Interviewer: What is the target?

Designer: An antibiotic biosynthesis monooxygenase from Oceanospirillaceae, possibly just one domain of it.

Interviewer: And the site?

Designer: A patch of helix, strands and loops, with hydrophobic side chains beside charged ones. The structures and binding effects here are all predicted by computer, not measured.

Interviewer: The target sequence is MAEKFVIFVALKPESLLDLHELAKRMRIEALKNSACHHYEYHIHDNVRVIRFDQQWESGYSISDEHQNLIDQMIAASAVYDKIDQPKP

The starting nanobody, numbered sequentially like the target, is QVQLVESGGGLVRTGGSLRLSCAASGSIAKRTVIKWYRQAPGLQREWIATIIDPSKPSYASSVEGRFTGSRENEETVYLYLNNLEPEDTAVYYCEVIESKSWDSYWGQGTQVTVSS

Mutations are always in the binder. What about Arg31Asn, Glu95Thr and Asp103Tyr?

Designer: Arg31, in CDR1, lies against the target's Gln67, hydrogen-bonds to Asn68 and forms a salt bridge with Asp71. In CDR3, Glu95 hydrogen-bonds to the target's Tyr80, and Asp103 pairs with its Lys82. This candidate ranks far lower, with no reliable pose. Both salt bridges are removed, but no single mutation can be blamed.

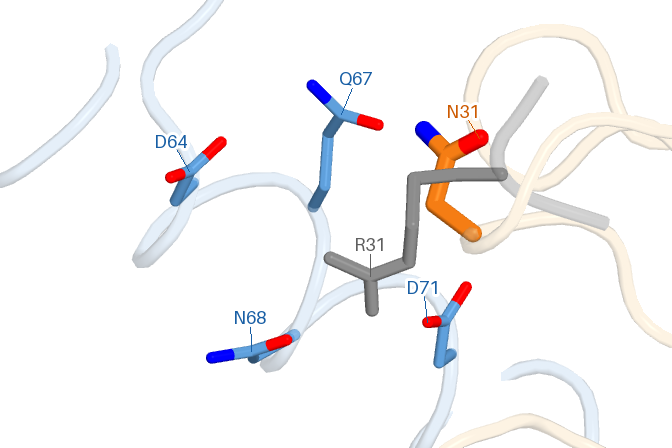
Arg31Asn overlaid on the earlier pose near target Gln67, Asn68 and Asp71, with the old side chain gray, the new orange and target residues blue. Each close-up shows one of several predicted models, with close polar atoms joined by dashes; some don't hold up in repeat predictions, and the text doesn't count them.

Interviewer: And Asp103Asn alone?

Designer: Asp103 has that salt bridge to the target's Lys82. The mutation is predicted to be beneficial, giving a new best design so far. Asn103 still hydrogen-bonds to Lys82, perhaps at a lower cost of shedding water than a charged group pays.

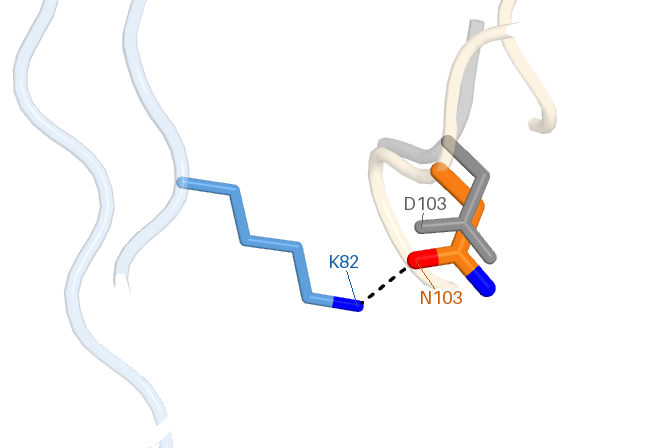
Asp103Asn beside target Lys82.

Interviewer: Add Arg31Asp, Ile52Leu and Ser101Asn?

Designer: Arg31 grips the target helix, CDR2's Ile52 rests on its Asp71 and Ala75, and the backbone of CDR3's Ser101 bonds to target Lys82. The calculation strongly disfavors this set and finds no dependable pose. An acid facing Asp71 is a plausible cause.

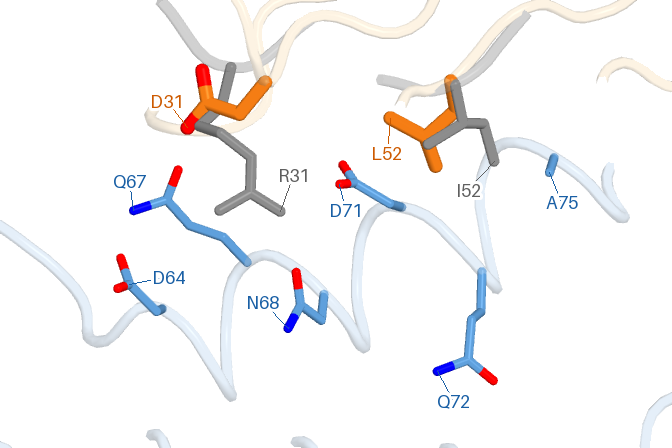
Arg31Asp and Ile52Leu overlaid on the earlier pose, near target Asn68, Asp71 and Ala75.

Interviewer: How about Arg31Asn, Val33Tyr and Lys100Arg?

Designer: Beside Arg31, Val33 sits against the target's Asp71 and Ile74. Lys100, in CDR3, touches target Tyr60 and Ile62 and hydrogen-bonds to Tyr60's backbone. These mutations are expected to reduce affinity sharply. The pose is uncertain, though lost charge and crowding by tyrosine could both contribute.

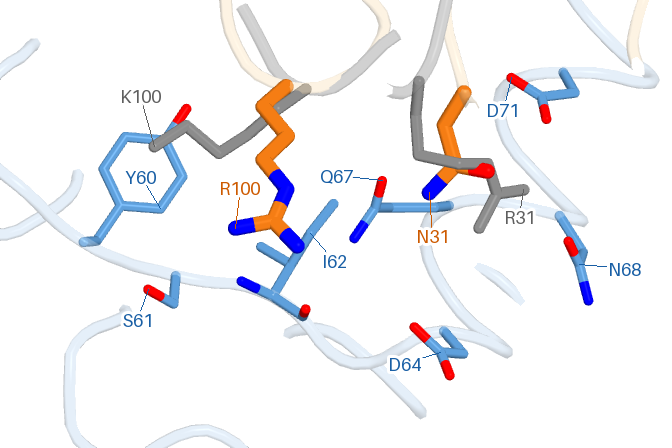
Lys100Arg and Arg31Asn overlaid on the earlier pose, near target Tyr60, Ile62 and Asp71.

Interviewer: What does Arg31Asp do by itself?

Designer: It replaces the partner of target Gln67, Asn68 and Asp71. It is predicted to be severely deleterious, leaving no credible pose. Aspartate is much shorter, and probably turns attraction to Asp71 into repulsion.

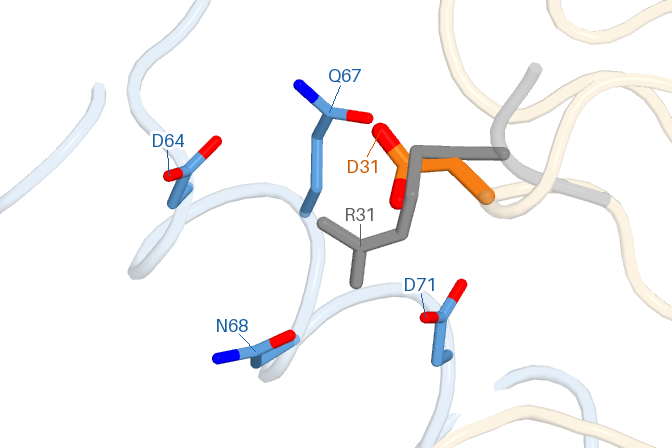
Arg31Asp overlaid on the earlier pose, facing target Gln67, Asn68 and Asp71.

Interviewer: And Ser58Glu, Ser101Gln and Ser104Thr?

Designer: Ser58, in CDR2, grazes the target's Lys12. Ser101's backbone bonds to target Lys82, and CDR3's Ser104 hydrogen-bonds to Tyr80. The candidate ranks much lower. Larger side chains might disturb CDR3, but with no trustworthy pose the cause stays open.

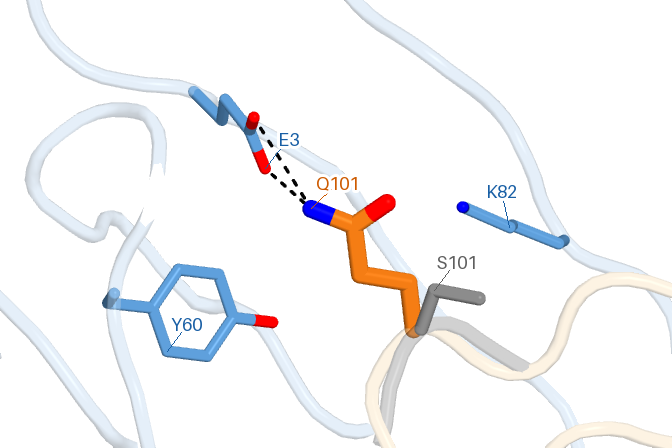
Ser101Gln near target Glu3, Tyr60 and Lys82.

Interviewer: What about Ile34Thr, Asp53Ser and Ser101Asn?

Designer: Neither Ile34 in CDR1 nor Asp53 in CDR2 steadily touches the target, while Ser101 has its backbone bond to Lys82. The calculation favors this candidate, and all three mutations carry forward. Asn101 keeps that bond and the others still make no steady contact, so the contacts don't explain the gain.

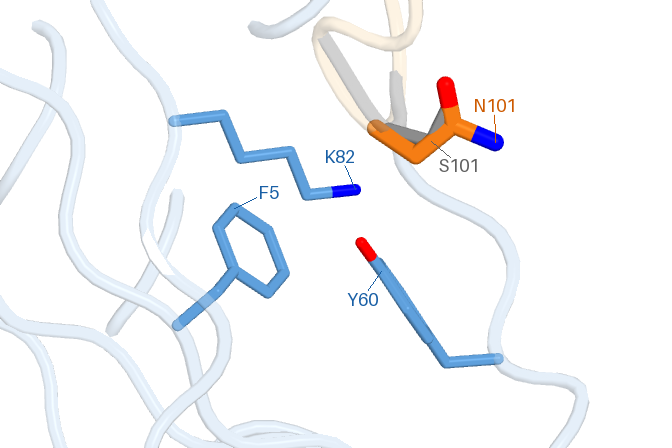
Ser101Asn near target Phe5, Tyr60 and Lys82.

Interviewer: Now Arg31Lys, Ile52Leu and Ile97Val?

Designer: Arg31 and Ile52 both meet the target's Asp71, and CDR3's Ile97 nestles against its Ile74 and Tyr80. A large drop in affinity is expected. Leu52 and Val97 keep those neighbors, but Lys31 retains only Gln67, and the binder's Ser104 loses its bond to Tyr80. Positive charge alone may not replace arginine's reach and forked hydrogen-bonding tip.

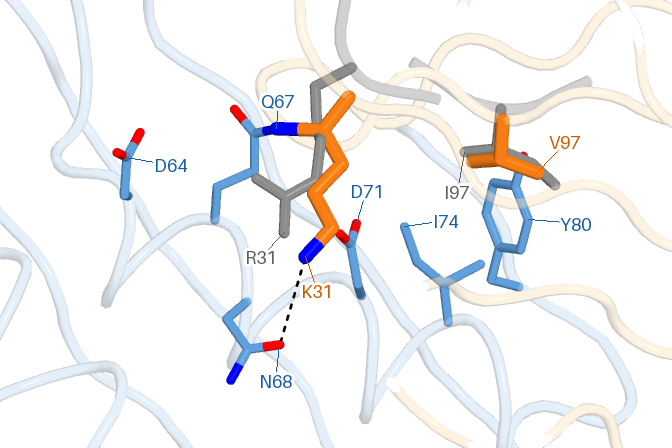
Arg31Lys and Ile97Val near target Gln67, Asp71, Ile74 and Tyr80.

Interviewer: And Ile52Leu alone?

Designer: Ile52 currently leans on the target's Asp71. The swap is predicted to be neutral and isn't kept. Leu52 also reaches Ala75, to no evident advantage. That points to the other mutations for the previous loss.

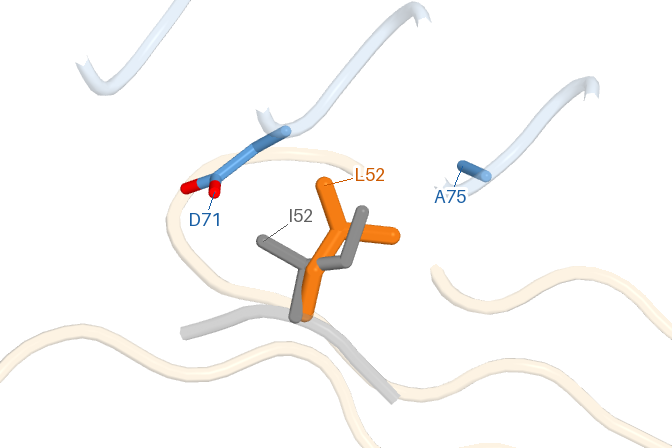
Ile52Leu beside target Asp71 and Ala75.

Interviewer: How do Arg31Ala, Val33Tyr and Lys35Leu fare?

Designer: Arg31 and Val33 cover the target helix. Lys35, also in CDR1, touches target Ile74 and hydrogen-bonds to its backbone and to Ser77. The trio is heavily disfavored, and no convincing pose emerges. Alanine and leucine side chains cannot make those polar bonds, which may be why.

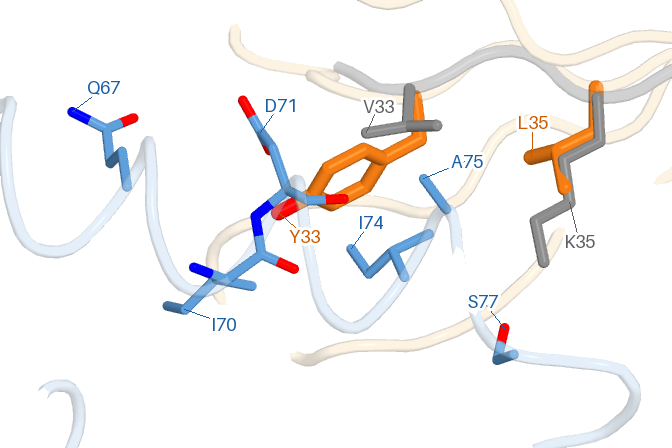
Val33Tyr and Lys35Leu overlaid on the earlier pose, near target Asp71, Ile74 and Ser77.

Interviewer: What of Arg31His, Thr50Pro and Ser99Asn?

Designer: Arg31 and CDR3's Ser99 both bond to the target's Asp71, while CDR2's Thr50 rests on Ala75. This ranks far lower. His31 engages only Gln67, and Pro50 just brushes Ala75. Asn99 keeps Asp71 and adds Gln67's backbone and Ile70, and the binder's Ser53 also bonds to Asp71. Those additions apparently cannot offset the losses.

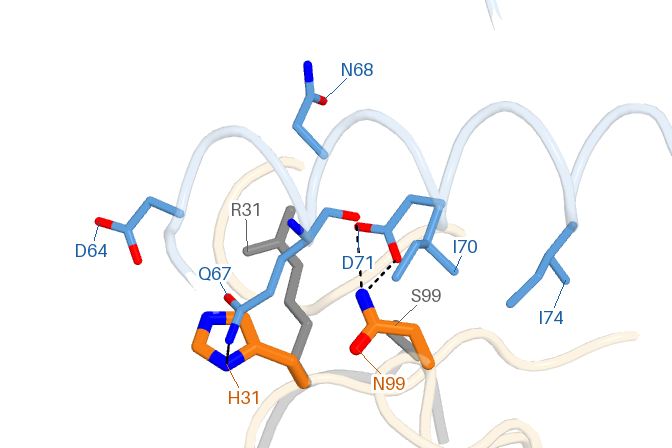
Ser99Asn and Arg31His near target Gln67, Ile70 and Asp71.

Interviewer: And Arg31Asp on the current background?

Designer: Arg31 still contacts the target's Gln67, Asn68 and Asp71. Again the prediction is strongly deleterious, without a reliable pose. The mutations adopted since evidently don't rescue the charge reversal.

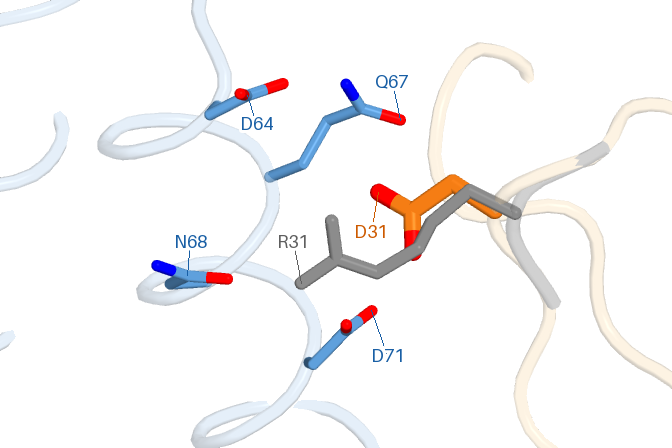
Arg31Asp overlaid on the earlier pose, near target Asp64, Asn68 and Asp71.

Interviewer: What about Lys30Arg, Ile97Val and Lys100Pro?

Designer: CDR1's Lys30 has no steady target contact. Ile97 meets the target's Ile74 and Tyr80, and Lys100 its Tyr60 and Ile62. Expected affinity falls steeply, and the pose is unresolved. Proline could distort CDR3, and valine offers less hydrophobic surface, but neither effect is isolated.

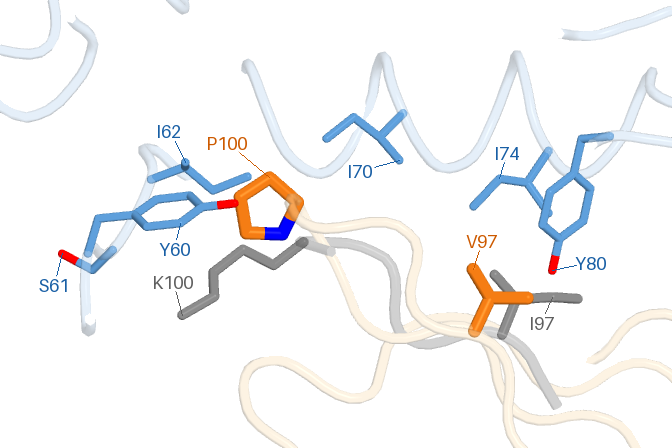
Lys100Pro and Ile97Val near target Tyr60, Ile62, Ile74 and Tyr80.

Interviewer: And Ile52Val, Ile97Ser and Ser99Gly?

Designer: Ile52 touches the target's Asp71, Ser99 hydrogen-bonds to it, and Ile97 covers Ile74 and Tyr80. The calculation strongly disfavors these smaller residues. Val52 and Gly99 only skim the helix. Ser97 touches Ile74 and bonds to Tyr80, but the binder's Glu95 and Ser104 lose their bonds to Tyr80, and Asn103 its bond to Lys82. The loop probably sits less snugly.

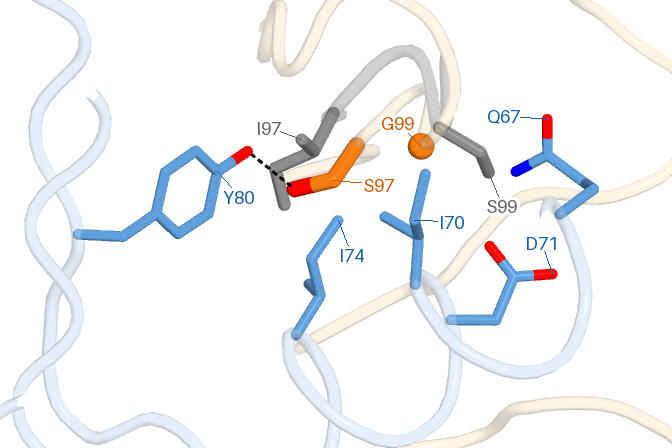
Ile97Ser and Ser99Gly near target Asp71, Ile74 and Tyr80.

Interviewer: What does Lys100Ala do?

Designer: Lys100 lies along the target's Tyr60 and Ile62, bonding to Tyr60's backbone. The candidate ranks about level and isn't adopted. Ala100 still touches Ile62 and bonds to Tyr60 through its own backbone. At target Tyr80, the binder loses Glu95's bond but gains one from Trp102's backbone. The long lysine seems dispensable.

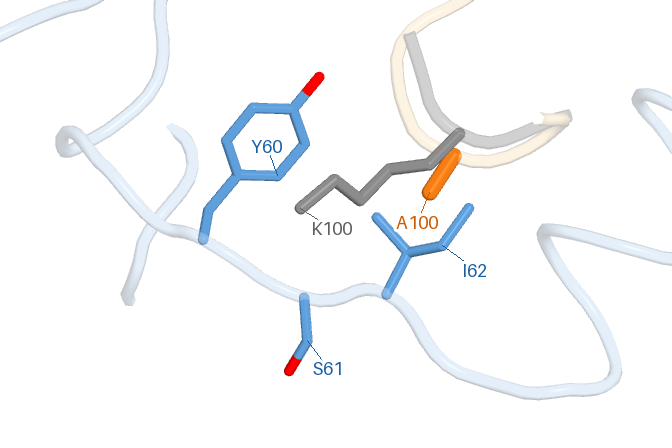
Lys100Ala beside target Tyr60, Ser61 and Ile62.

Interviewer: And Ile97Leu?

Designer: Ile97 sits against the target's Ile74 and Tyr80. Leucine is expected to reduce affinity, so isoleucine stays. Leu97 touches the same residues, and the binder even gains hydrogen bonds to Gln67 and Tyr60. The contacts don't account for the loss, though isoleucine's branching may fit better.

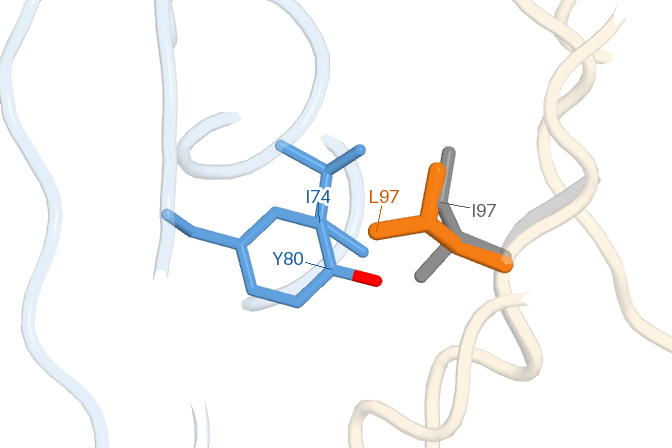
Ile97Leu against target Ile74 and Tyr80.

Interviewer: How about Ser55Gly, Ser58Glu and Ser104Gly?

Designer: Ser55 and Ser58, in CDR2, now have no steady target contact, and Ser104 hydrogen-bonds to the target's Tyr80. This candidate ranks higher and becomes the best design so far. Glu58 forms a salt bridge with target Lys12, Gly55 makes no steady contact, and Gly104 only grazes Tyr80. The bridge plausibly helps, though the glycines may contribute, and Ser58Glu also appeared in a disfavored set.

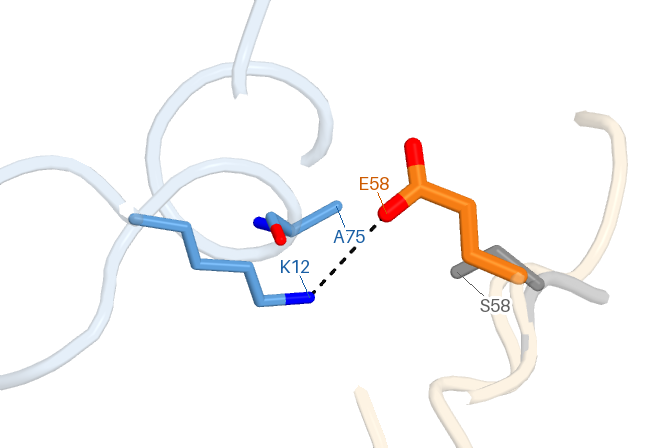
Ser58Glu near target Lys12 and Ala75.

Interviewer: Which design is best overall?

Designer: That one, combining Ile34Thr, Asp53Ser, Ser55Gly, Ser58Glu, Ser101Asn, Asp103Asn and Ser104Gly. It ranks far above the start, with a confidently predicted interface.

Its sequence is QVQLVESGGGLVRTGGSLRLSCAASGSIAKRTVTKWYRQAPGLQREWIATIISPGKPEYASSVEGRFTGSRENEETVYLYLNNLEPEDTAVYYCEVIESKNWNGYWGQGTQVTVSS

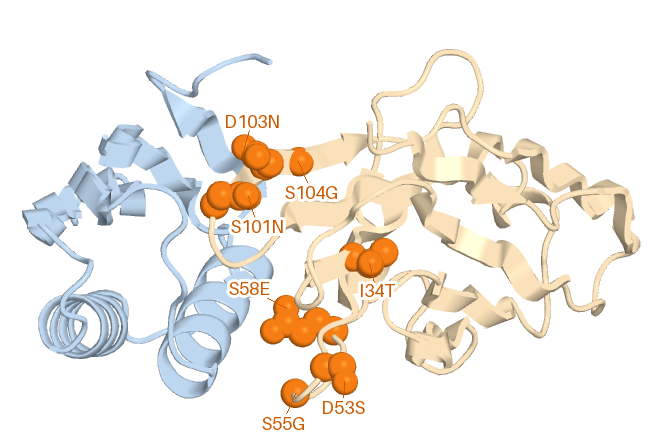
The final complex, target pale blue and binder pale orange, with side chains that differ from the start as orange spheres.

Interviewer: So what does this target want from a binder?

Designer: The predictions favor arginine at binder position 31, facing the target's Gln67, Asn68 and Asp71. Every candidate replacing it ranks far lower, although only aspartate appears alone. They also favor isoleucine at 97, against Ile74 and Tyr80.

The binder's Trp102, never mutated, covers the target's hydrophobic Ile7, Val9, Ile70, Met73, Ile74 and Tyr80. Compact Val33 and Thr50 meet the helix, while Lys35 and Ser99 supply hydrogen bonds, though their individual importance is unresolved.

Toward the target's Lys82, the calculation prefers asparagine to aspartate at 103. Toward Lys12, glutamate at 58 belongs to a favored combination. Position 52 tolerates leucine, and 100 tolerates alanine.

Above all, the predictions argue against an acid at 31. They also discourage leucine at 97, shrinking 52, 97 and 99 together, and, less conclusively, tyrosine at 33 or proline at 50 or 100.